# Mutations in an antibody Fv designed against a Ferrimonas YcfL family protein

The starting design was an antibody Fv modelled against a YcfL family protein from Ferrimonas, represented by a sequence that may cover only one domain.

Target: MRALILGLLLVIGGCSSQTAGIAVRSDTTEVRVDSYAVADDITLAEVKQRNVGGMLQGSALIISTTSTDRYWQYKFTFFDVEGFPIEVDSSNWVPLNLHGGEQRALQATANNAGAISFELVVRPATDE

Starting design: VH: EVQLQQSGAELVRPGALVKLSCKASGFSPDEPLFHWVKQRPEQGLELIGWIHLENGNTIYDPKFQDKASITADTSSNTAYLQLSSLTSEDTAVYYCARRLKKRRLYWGQGTTLTVSS VL: DIKMTQSPSSMSASLGESVTITCKASRDIRNLLSWYQQKPWKSPKTLIYYTDNLADGVPSRFSGSGSGQDYSLTISSLESDDTATYYCLQWALAPFTFGSGTKLELK

Here is the predicted structure of the unmutated complex.
Amino acid sequence: MRALILGLLLVIGGCSSQTAGIAVRSDTTEVRVDSYAVADDITLAEVKQRNVGGMLQGSALIISTTSTDRYWQYKFTFFDVEGFPIEVDSSNWVPLNLHGGEQRALQATANNAGAISFELVVRPATDE
Amino acid sequence: EVQLQQSGAELVRPGALVKLSCKASGFSPDEPLFHWVKQRPEQGLELIGWIHLENGNTIYDPKFQDKASITADTSSNTAYLQLSSLTSEDTAVYYCARRLKKRRLYWGQGTTLTVSS
Amino acid sequence: DIKMTQSPSSMSASLGESVTITCKASRDIRNLLSWYQQKPWKSPKTLIYYTDNLADGVPSRFSGSGSGQDYSLTISSLESDDTATYYCLQWALAPFTFGSGTKLELK
């Protein structure tokens, strides 16, 4: 019990310092790759944003480049004009099942009019 | 041994339609993607798009979306590039390339397309 | 779309010299960049993948480096067989885009 708790804390700490995925920012600043294996298996495209009813709507196309079905998860995070993340508590990982070669449009809308950009992160689903 | 064999040179009139082919052999089924790439004389390389050989899903560069149609026949391990409404801007060498792991490309020999009135 | 600015567009160099070719991306591509060599009248072939990994059979006198938006291909100890056009390709965001190419000729 105690060793498992310490082991879990160390694992959680290690995992929280690194996302094993691929990310894109909607502004022009950054594509992030935490794992080349993930970058080999998926590609992002058509990263777009628009204002809908005074709120920022972000979208991207995700493309599976594998031969078999895979389970992913994705998360949108919105940012204000100063680059600080907003709506962090309501930002959750969303499961995504992709067939081999499937492409899918992902989108999200900010709940805060202060959002001016977003980041999309995609990573393998952790299945225990 | 891996091999990509592209169809022979084409000479066509403006406004016509052409279909180029690329047959693969010896590749792993874990590497199912074919790319098509255009190279005009004295121009660089432009990716047209790619296709997943097993399910036919395609992605195009937007500038080619109304020009090109990429298809595949999994039973013959062949990808196709169809170009429509041909103009002199379409005169180029067209390469197929198989995407290998780690984002490497294995290239075919190229097919010369000449659009002439 | 990510723009790849490649320089120089052409160059001449002597046997045994070292040369460096650069590609600058319009945004951070996080080392998802490859280099290709196209010899006269031939198809391109992969030299380098993921910025600095040599493809199988590529001589060790070729090397790649870079990060963020700025990437380089260096060819040390030039040989006559290195006469070719060199291209970079970004793999970070579709549509994937090539640099405009660098034509290298040996004097």
């Amino acid at each position: 019990m105690r060793a498992l708790i310490l082991g879990l804390l160390l694992v959680i700490g290690g995992c929280s310092s690194q996302t094993a995925g691929i990310a894109v920012r909607s502004d022009t600043t950054e594509v992030r790759v935490d794992s080349y294996a993930v970058a080999d298996d998926i590609t992002l495209a058509e990263v777009k944003q628009r204002n809908v009813g005074g709120m920022l709507q972000g979208s991207a196309l995700i493309i599976s480049t594998t031969s078999t079905d895979r389970y992913w998860q994705y998360k949108f995070t919105f940012f204000d004009v100063e680059g600080f993340p907003i709506e962090v508590d309501s930002s959750n990982w969303v499961p995504l099942n992709l067939h081999g070669g499937e492409q899918r449009a992902l989108q999200a809308t900010a709940n805060n009019a202060g959002a001016i950009s977003f980041e999309l992160v995609v990573r393998p689903a952790t299945d225990e | 041994e891996v091999q990509l064999q592209q169809s022979g040179a084409e000479l066509v009139r403006p406004g016509a339609l052409v279909k180029l082919s690329c047959k693969a052999s010896g590749f792993s089924p874990d590497e199912p993607l074919f790319h098509w790439v255009k190279q005009r004389p004295e121009q660089g390389l432009e990716l047209i798009g790619w296709i997943h050989l097993e399910n036919g899903n395609t992605i195009y560069d937007p500038k080619f979306q109304d020009k090109a149609s990429i298809t595949a026949d999994t039973s013959s391990n062949t990808a196709y590039l169809q170009l429509s409404s041909l103009t002199s801007e379409d005169t180029a060498v067209y390469y197929c390339a198989r995407r290998l792991k780690k984002r490497r490309l294995y290239w075919g020999q190229g097919t010369t397309l000449t659009v002439s009135s | 779309d990510i723009k790849m600015t490649q320089s120089p567009s052409s160059m001449s160099a002597s046997l045994g010299e070292s040369v460096t070719i650069t590609c600058k991306a319009s945004r951070d591509i996080r080392n998802l960049l490859s280099w290709y060599q196209q010899k006269p009248w031939k198809s391109p072939k992969t030299l380098i993948y993921y910025t600095d990994n040599l493809a199988d059979g590529v001589p060790s006198r070729f090397s790649g480096s870079g990060s963020g938006q700025d990437y380089s291909l260096t060819i040390s100890s030039l040989e006559s067989d290195d006469t070719a056009t060199y291209y970079c390709l970004q793999w970070a965001l579709a549509p994937f885009t090539f640099g405009s190419g660098t034509k290298l000729e040996l004097k």

Heavy- and light-chain residues carry the prefixes H: and L:, and target residues have none. Numbering is sequential along each chain. All structures and binding outcomes were computed, and none was confirmed by experiment.

The light chain lay across target strand residues E30 to V33, helical residues Y36, A39 and D40, and a second strand containing T43 and L44. CDR-H3 reached the backbone of A39 and I42, while CDR-H1 and CDR-H2 covered I63, T65, T66 and the turn around G100 and G101. Each variant was compared with its parent, the best design up to that point.

## L:L93P

L:L93, in CDR-L3, rested against target L44. Its replacement by proline was a predicted setback for binding, and the starting design was kept. The variant could not be placed reliably on the target. Proline probably removed useful hydrophobic reach and constrained the backbone next to the hydrogen bond between L:A94 and L44.

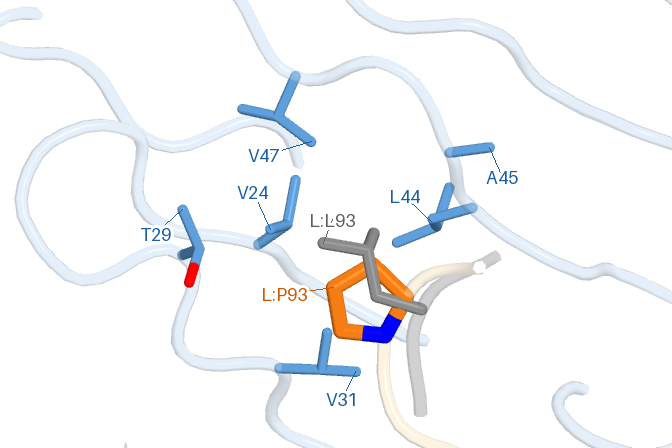
L:L93P near target V31 and L44, with the old side chain in gray, the new one in orange and target residues in blue, as in all close-ups. Here and below, any dashes link polar atoms that lie close in one sampled model; the description keeps to bonds found in a majority of the models.

## L:L93Y

The same leucine, beside L44, was changed to tyrosine. In the modelled complex, this variant bound less favorably than the parent and was dropped. Its position on the target was again uncertain, so the contacts offered no explanation, although a rigid, hydroxyl-bearing ring may have fitted poorly in a leucine's place.

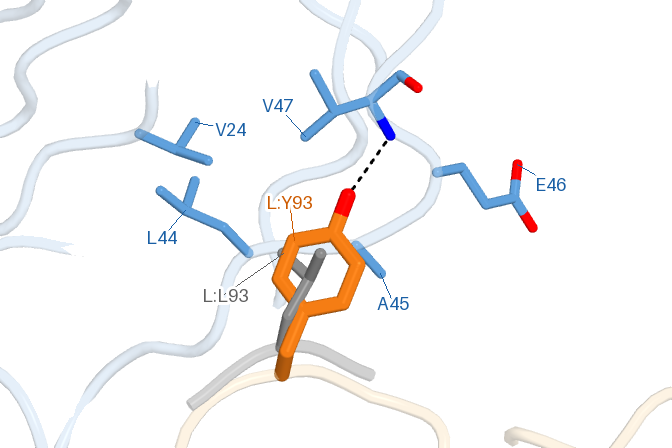
L:L93Y with target V24, L44, A45 and V47.

## L:R27K

L:R27, in CDR-L1, only grazed V24, R25, T28 and V31. The binding prediction for lysine here was essentially unchanged, and arginine was retained. Lysine lay against T29, and H:P32 picked up a contact with S67. Exchanging one long, positive side chain for another apparently mattered little at this lightly engaged site.

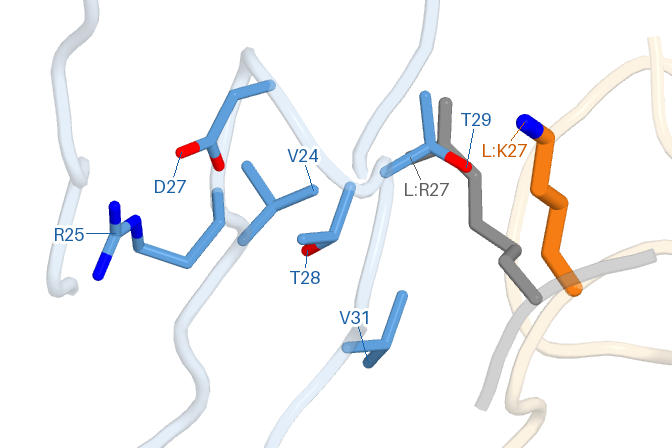
L:R27K with target V24, R25, T28, T29 and V31.

## H:L33I

H:L33, in CDR-H1, contacted target loop residue T65. With isoleucine there, the binder was expected to hold the target about as tightly as before, and the parent stayed. Isoleucine preserved the T65 contact, suggesting that either aliphatic shape served. Elsewhere, H:P32 met S67, while L:R30 lost V33 and L:L32 lost A39.

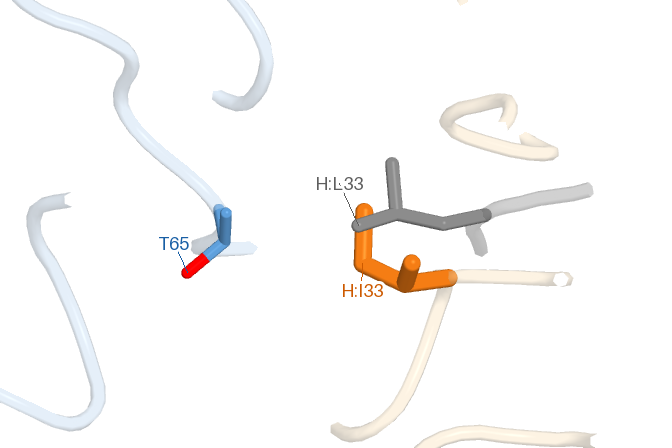
H:L33I beside target T65.

## L:Y50V

L:Y50, in CDR-L2, leaned on Y36 and hydrogen-bonded to D40 in the target's helical segment. Valine proved a predicted improvement, and this variant became the parent.

Valine itself made no persistent target contact. However, the backbone of H:K102 now bonded to D40, H:N57 bonded to the G100 backbone, and H:P32 touched S67. Removing the bulky ring may have let the Fv settle differently against the helix, with CDR-H3 taking over as the partner of D40.

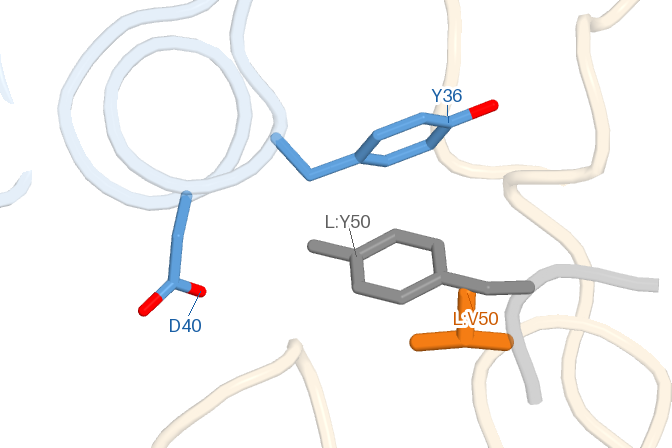
L:Y50V with target Y36 and D40.

## H:K101F

H:K101, in CDR-H3, made only marginal contact with D40. The phenylalanine variant was computed to bind less favorably than the parent and was not kept. The ring found no lasting partner on the target. Lysine may have offered a useful positive charge near the acidic D40, an attraction that does not require close packing.

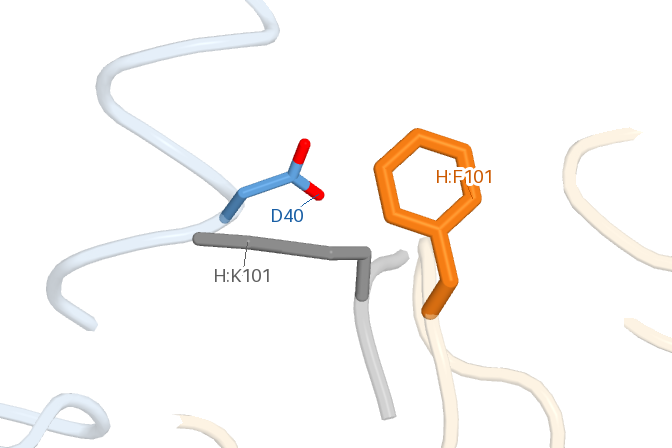
H:K101F near target D40.

## L:F96I

L:F96, in CDR-L3, sat against T43. The prediction for isoleucine was a large loss of binding, so phenylalanine remained.

Isoleucine did not maintain a target contact. The heavy chain also shifted, with H:P29, H:P32 and H:E54 gaining interactions at T66 or S67, while H:H52 and H:N57 lost some at the G100 and G101 turn. The aromatic ring probably both reached T43 and supported the junction between the two variable domains.

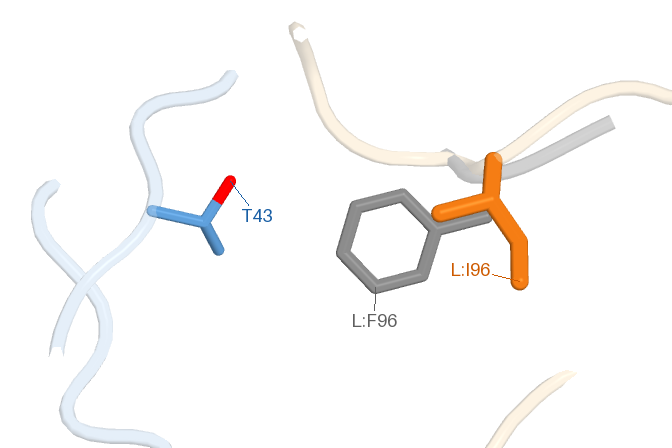
L:F96I beside target T43.

## L:L93I

In the current parent, L:L93 bridged V31 and L44. After mutation to isoleucine, the binder's predicted hold was looser, and leucine was kept. Isoleucine touched both residues too. H:R103 gained a bond to the I42 backbone, and H:N57 lost its bond to G100. These changes did not clearly explain the result, but branching closer to the backbone may have worsened the fit.

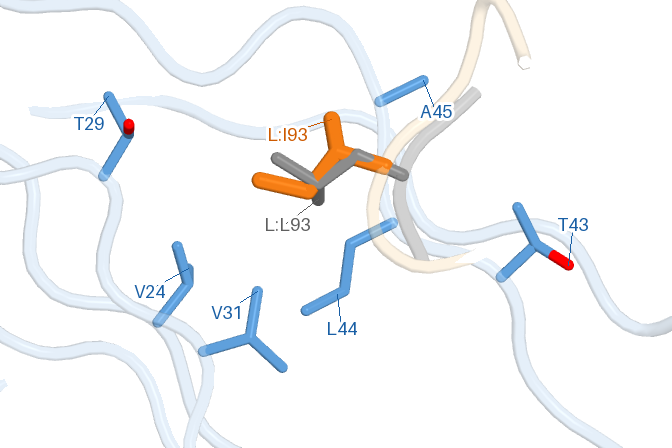
L:L93I with target V24, V31, T43 and L44.

## L:W91I

L:W91, in CDR-L3, had no sustained contact with the target. Isoleucine at this position was strongly unfavorable for predicted binding and was rejected. It made no regular target contact either, while H:P29 and H:P32 gained interactions at S67 and T66, and the H:N57 bond to G100 disappeared. The heavy-chain changes partly resembled those of L:F96I, suggesting that tryptophan supported the shape of the binding surface from within.

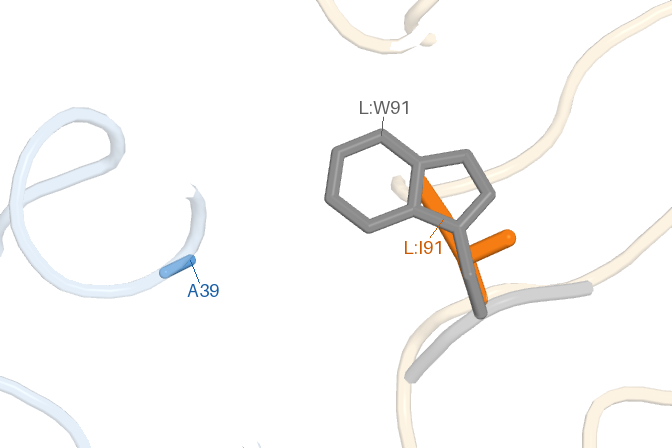
L:W91I near target A39.

## L:L93F

L:L93, between V31 and L44, was next replaced by phenylalanine. In the model, this variant bound far less favorably, and the parent was unchanged. The ring contacted V24 and V31 but no longer L44. L:R27 lost its bond to T29 and H:N57 its bond to G100, although L:R30 reached V31 and L:V50 reached Y36. A larger, flat side chain apparently suited this site poorly.

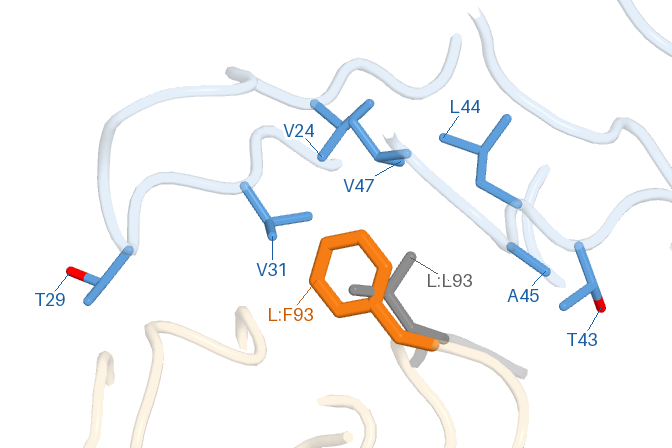
L:L93F with target V24, T29, V31 and L44.

## L:A94I

L:A94, in CDR-L3, formed a backbone-to-backbone hydrogen bond with L44. The computed effect of isoleucine was a large loss, and alanine was retained.

The new side chain pressed against T43 and A45, but the backbone bond was gone, as were the interactions of L:R27 with T29. New contacts at V33, Y36 and Q103 did not compensate. The added bulk probably held the loop too far from the target strand for the backbones to pair.

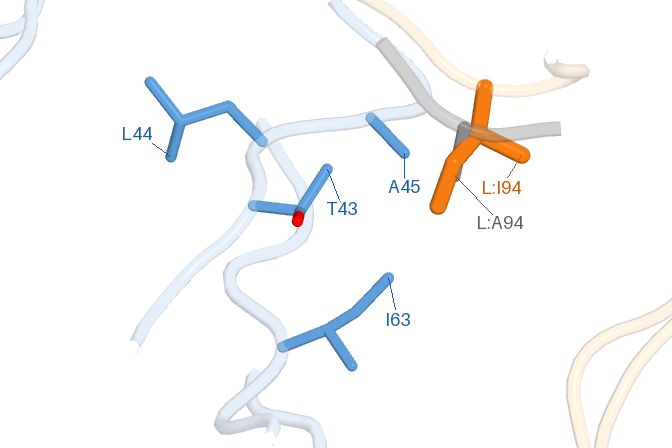
L:A94I with target T43, L44, A45 and I63.

## L:L32Y

L:L32, in CDR-L1, nestled against helical residues Y36 and A39. With tyrosine, the binder was expected to hold the target much more loosely, and the mutation was discarded. No dependable bound arrangement emerged. Crowding of the helix by the longer aromatic side chain was a plausible cause, though no contacts were available to support it.

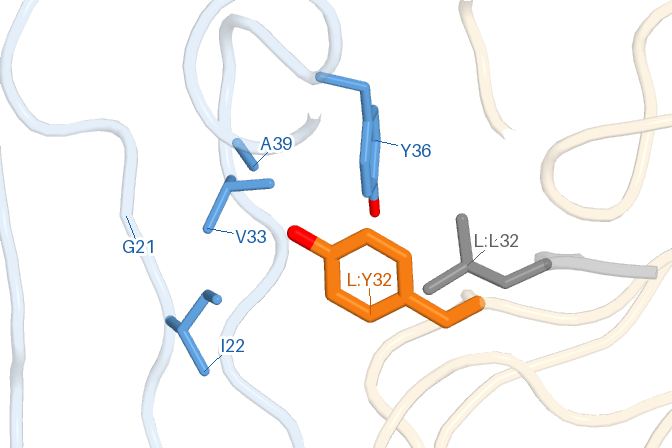
L:L32Y with target V33, Y36 and A39.

## L:R30S

L:R30, in CDR-L1, lay along target R32 and V33, and its backbone bonded to Y36. Serine was a large predicted improvement and joined L:Y50V in the new parent.

Serine preserved those interactions and added a hydrogen bond to the V33 backbone. L:L32 gained V33, L:V50 gained Y36, and the H:T58 backbone bonded to Q103, while H:N57 lost its G100 bond and its packing against G101. The short, polar side chain probably allowed a closer approach to the strand and removed a positive charge from beside R32.

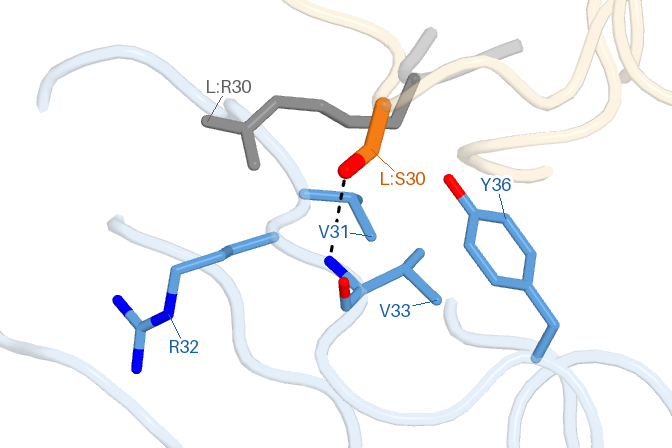
L:R30S with target V31, R32, V33 and Y36.

## H:N57I

H:N57, in CDR-H2, hydrogen-bonded to the backbone of G101. The isoleucine variant was modelled as binding less favorably than the parent and was set aside. Isoleucine touched G101 but could not replace the side-chain hydrogen bond, and the neighboring H:T58 lost its bond to Q103. The exposed glycine backbone appeared to prefer a polar partner here.

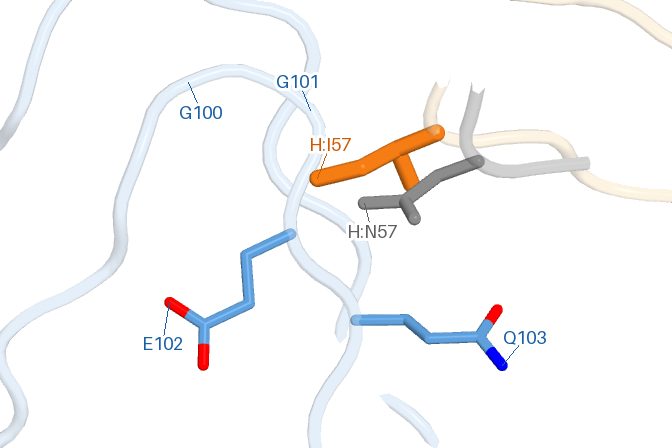
H:N57I with target G100, G101, E102 and Q103.

## L:L93F in the L:Y50V/L:R30S background

Phenylalanine was introduced again at L:L93, which still contacted V31 and L44. The prediction was a large loss of binding, and leucine stayed.

This time the ring reached V24, V31 and L44, so loss of the L44 contact could not explain both phenylalanine results. L:A92 lost V31, L:R27 lost E30 and H:T58 lost Q103, although H:N57 recovered its earlier interactions with the turn. In both backgrounds, the ring seemed to disturb the seating of nearby light-chain residues.

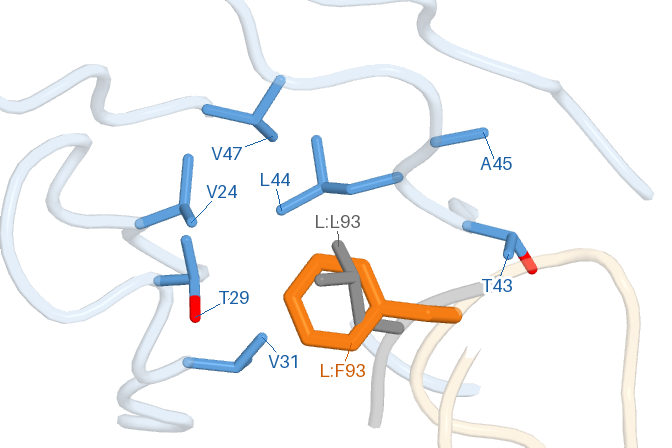
L:L93F in the L:Y50V/L:R30S background, with target V24, T29, V31 and L44.

## H:N55S

H:N55, in CDR-H2, hydrogen-bonded to the backbone of G100. After mutation to serine, the binder was predicted to hold the target more tightly, and the change was adopted. Serine only brushed G100 and G101, but H:H52 gained a bond to the G101 backbone. The smaller residue may have given the histidine room to engage the turn.

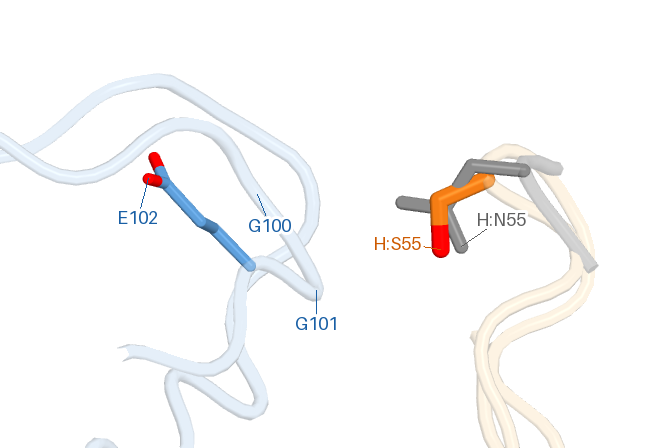
H:N55S with target G100, G101 and E102.

## Final design

The best design overall carried L:Y50V/L:R30S/H:N55S. Its interface was modelled with confidence, and its predicted binding was far better than that of the starting design.

Final design: VH: EVQLQQSGAELVRPGALVKLSCKASGFSPDEPLFHWVKQRPEQGLELIGWIHLESGNTIYDPKFQDKASITADTSSNTAYLQLSSLTSEDTAVYYCARRLKKRRLYWGQGTTLTVSS VL: DIKMTQSPSSMSASLGESVTITCKASRDISNLLSWYQQKPWKSPKTLIYVTDNLADGVPSRFSGSGSGQDYSLTISSLESDDTATYYCLQWALAPFTFGSGTKLELK

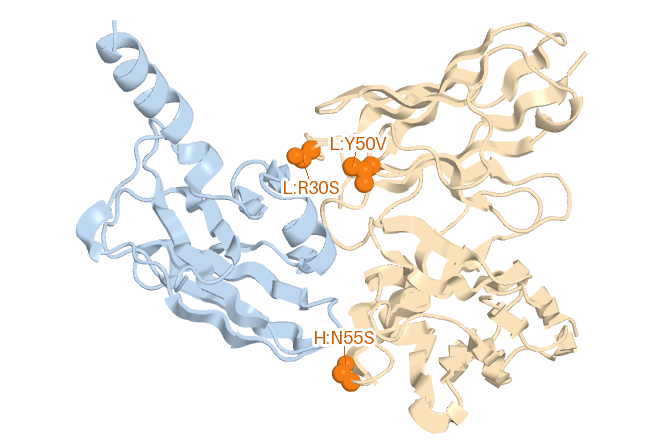
The whole final complex, with the target in pale blue, the binder in pale orange and the side chains that differ from the start as orange spheres.

## What the predictions favored against this target

CDR-L3 formed a demanding part of the interface. The predictions favored leucine at L:93 between V31 and L44, over proline, isoleucine and both aromatics tried. They also favored a small alanine at L:94, where the backbone paired with L44, and aromatic residues at L:96, against T43, and L:91, in an apparently supporting role.

Along R32 to D40, compact side chains were preferred: serine at L:30 for the V33 backbone, leucine at L:32 against the helix, and valine at L:50. Lysine was favored over phenylalanine at H:101, near D40. At the G100 and G101 turn, the preferred arrangement combined hydrogen bonding from H:H52 and H:N57 with a small serine at H:55. Conservative exchanges at L:27 and H:33 made little difference.

The predictions argued against adding bulk at L:32, L:93 or L:94, shrinking the CDR-L3 aromatics, and making H:57 or H:101 hydrophobic. Each retained mutation shortened a side chain, and two gave up a direct hydrogen bond, suggesting that overall fit mattered more than preserving every individual contact.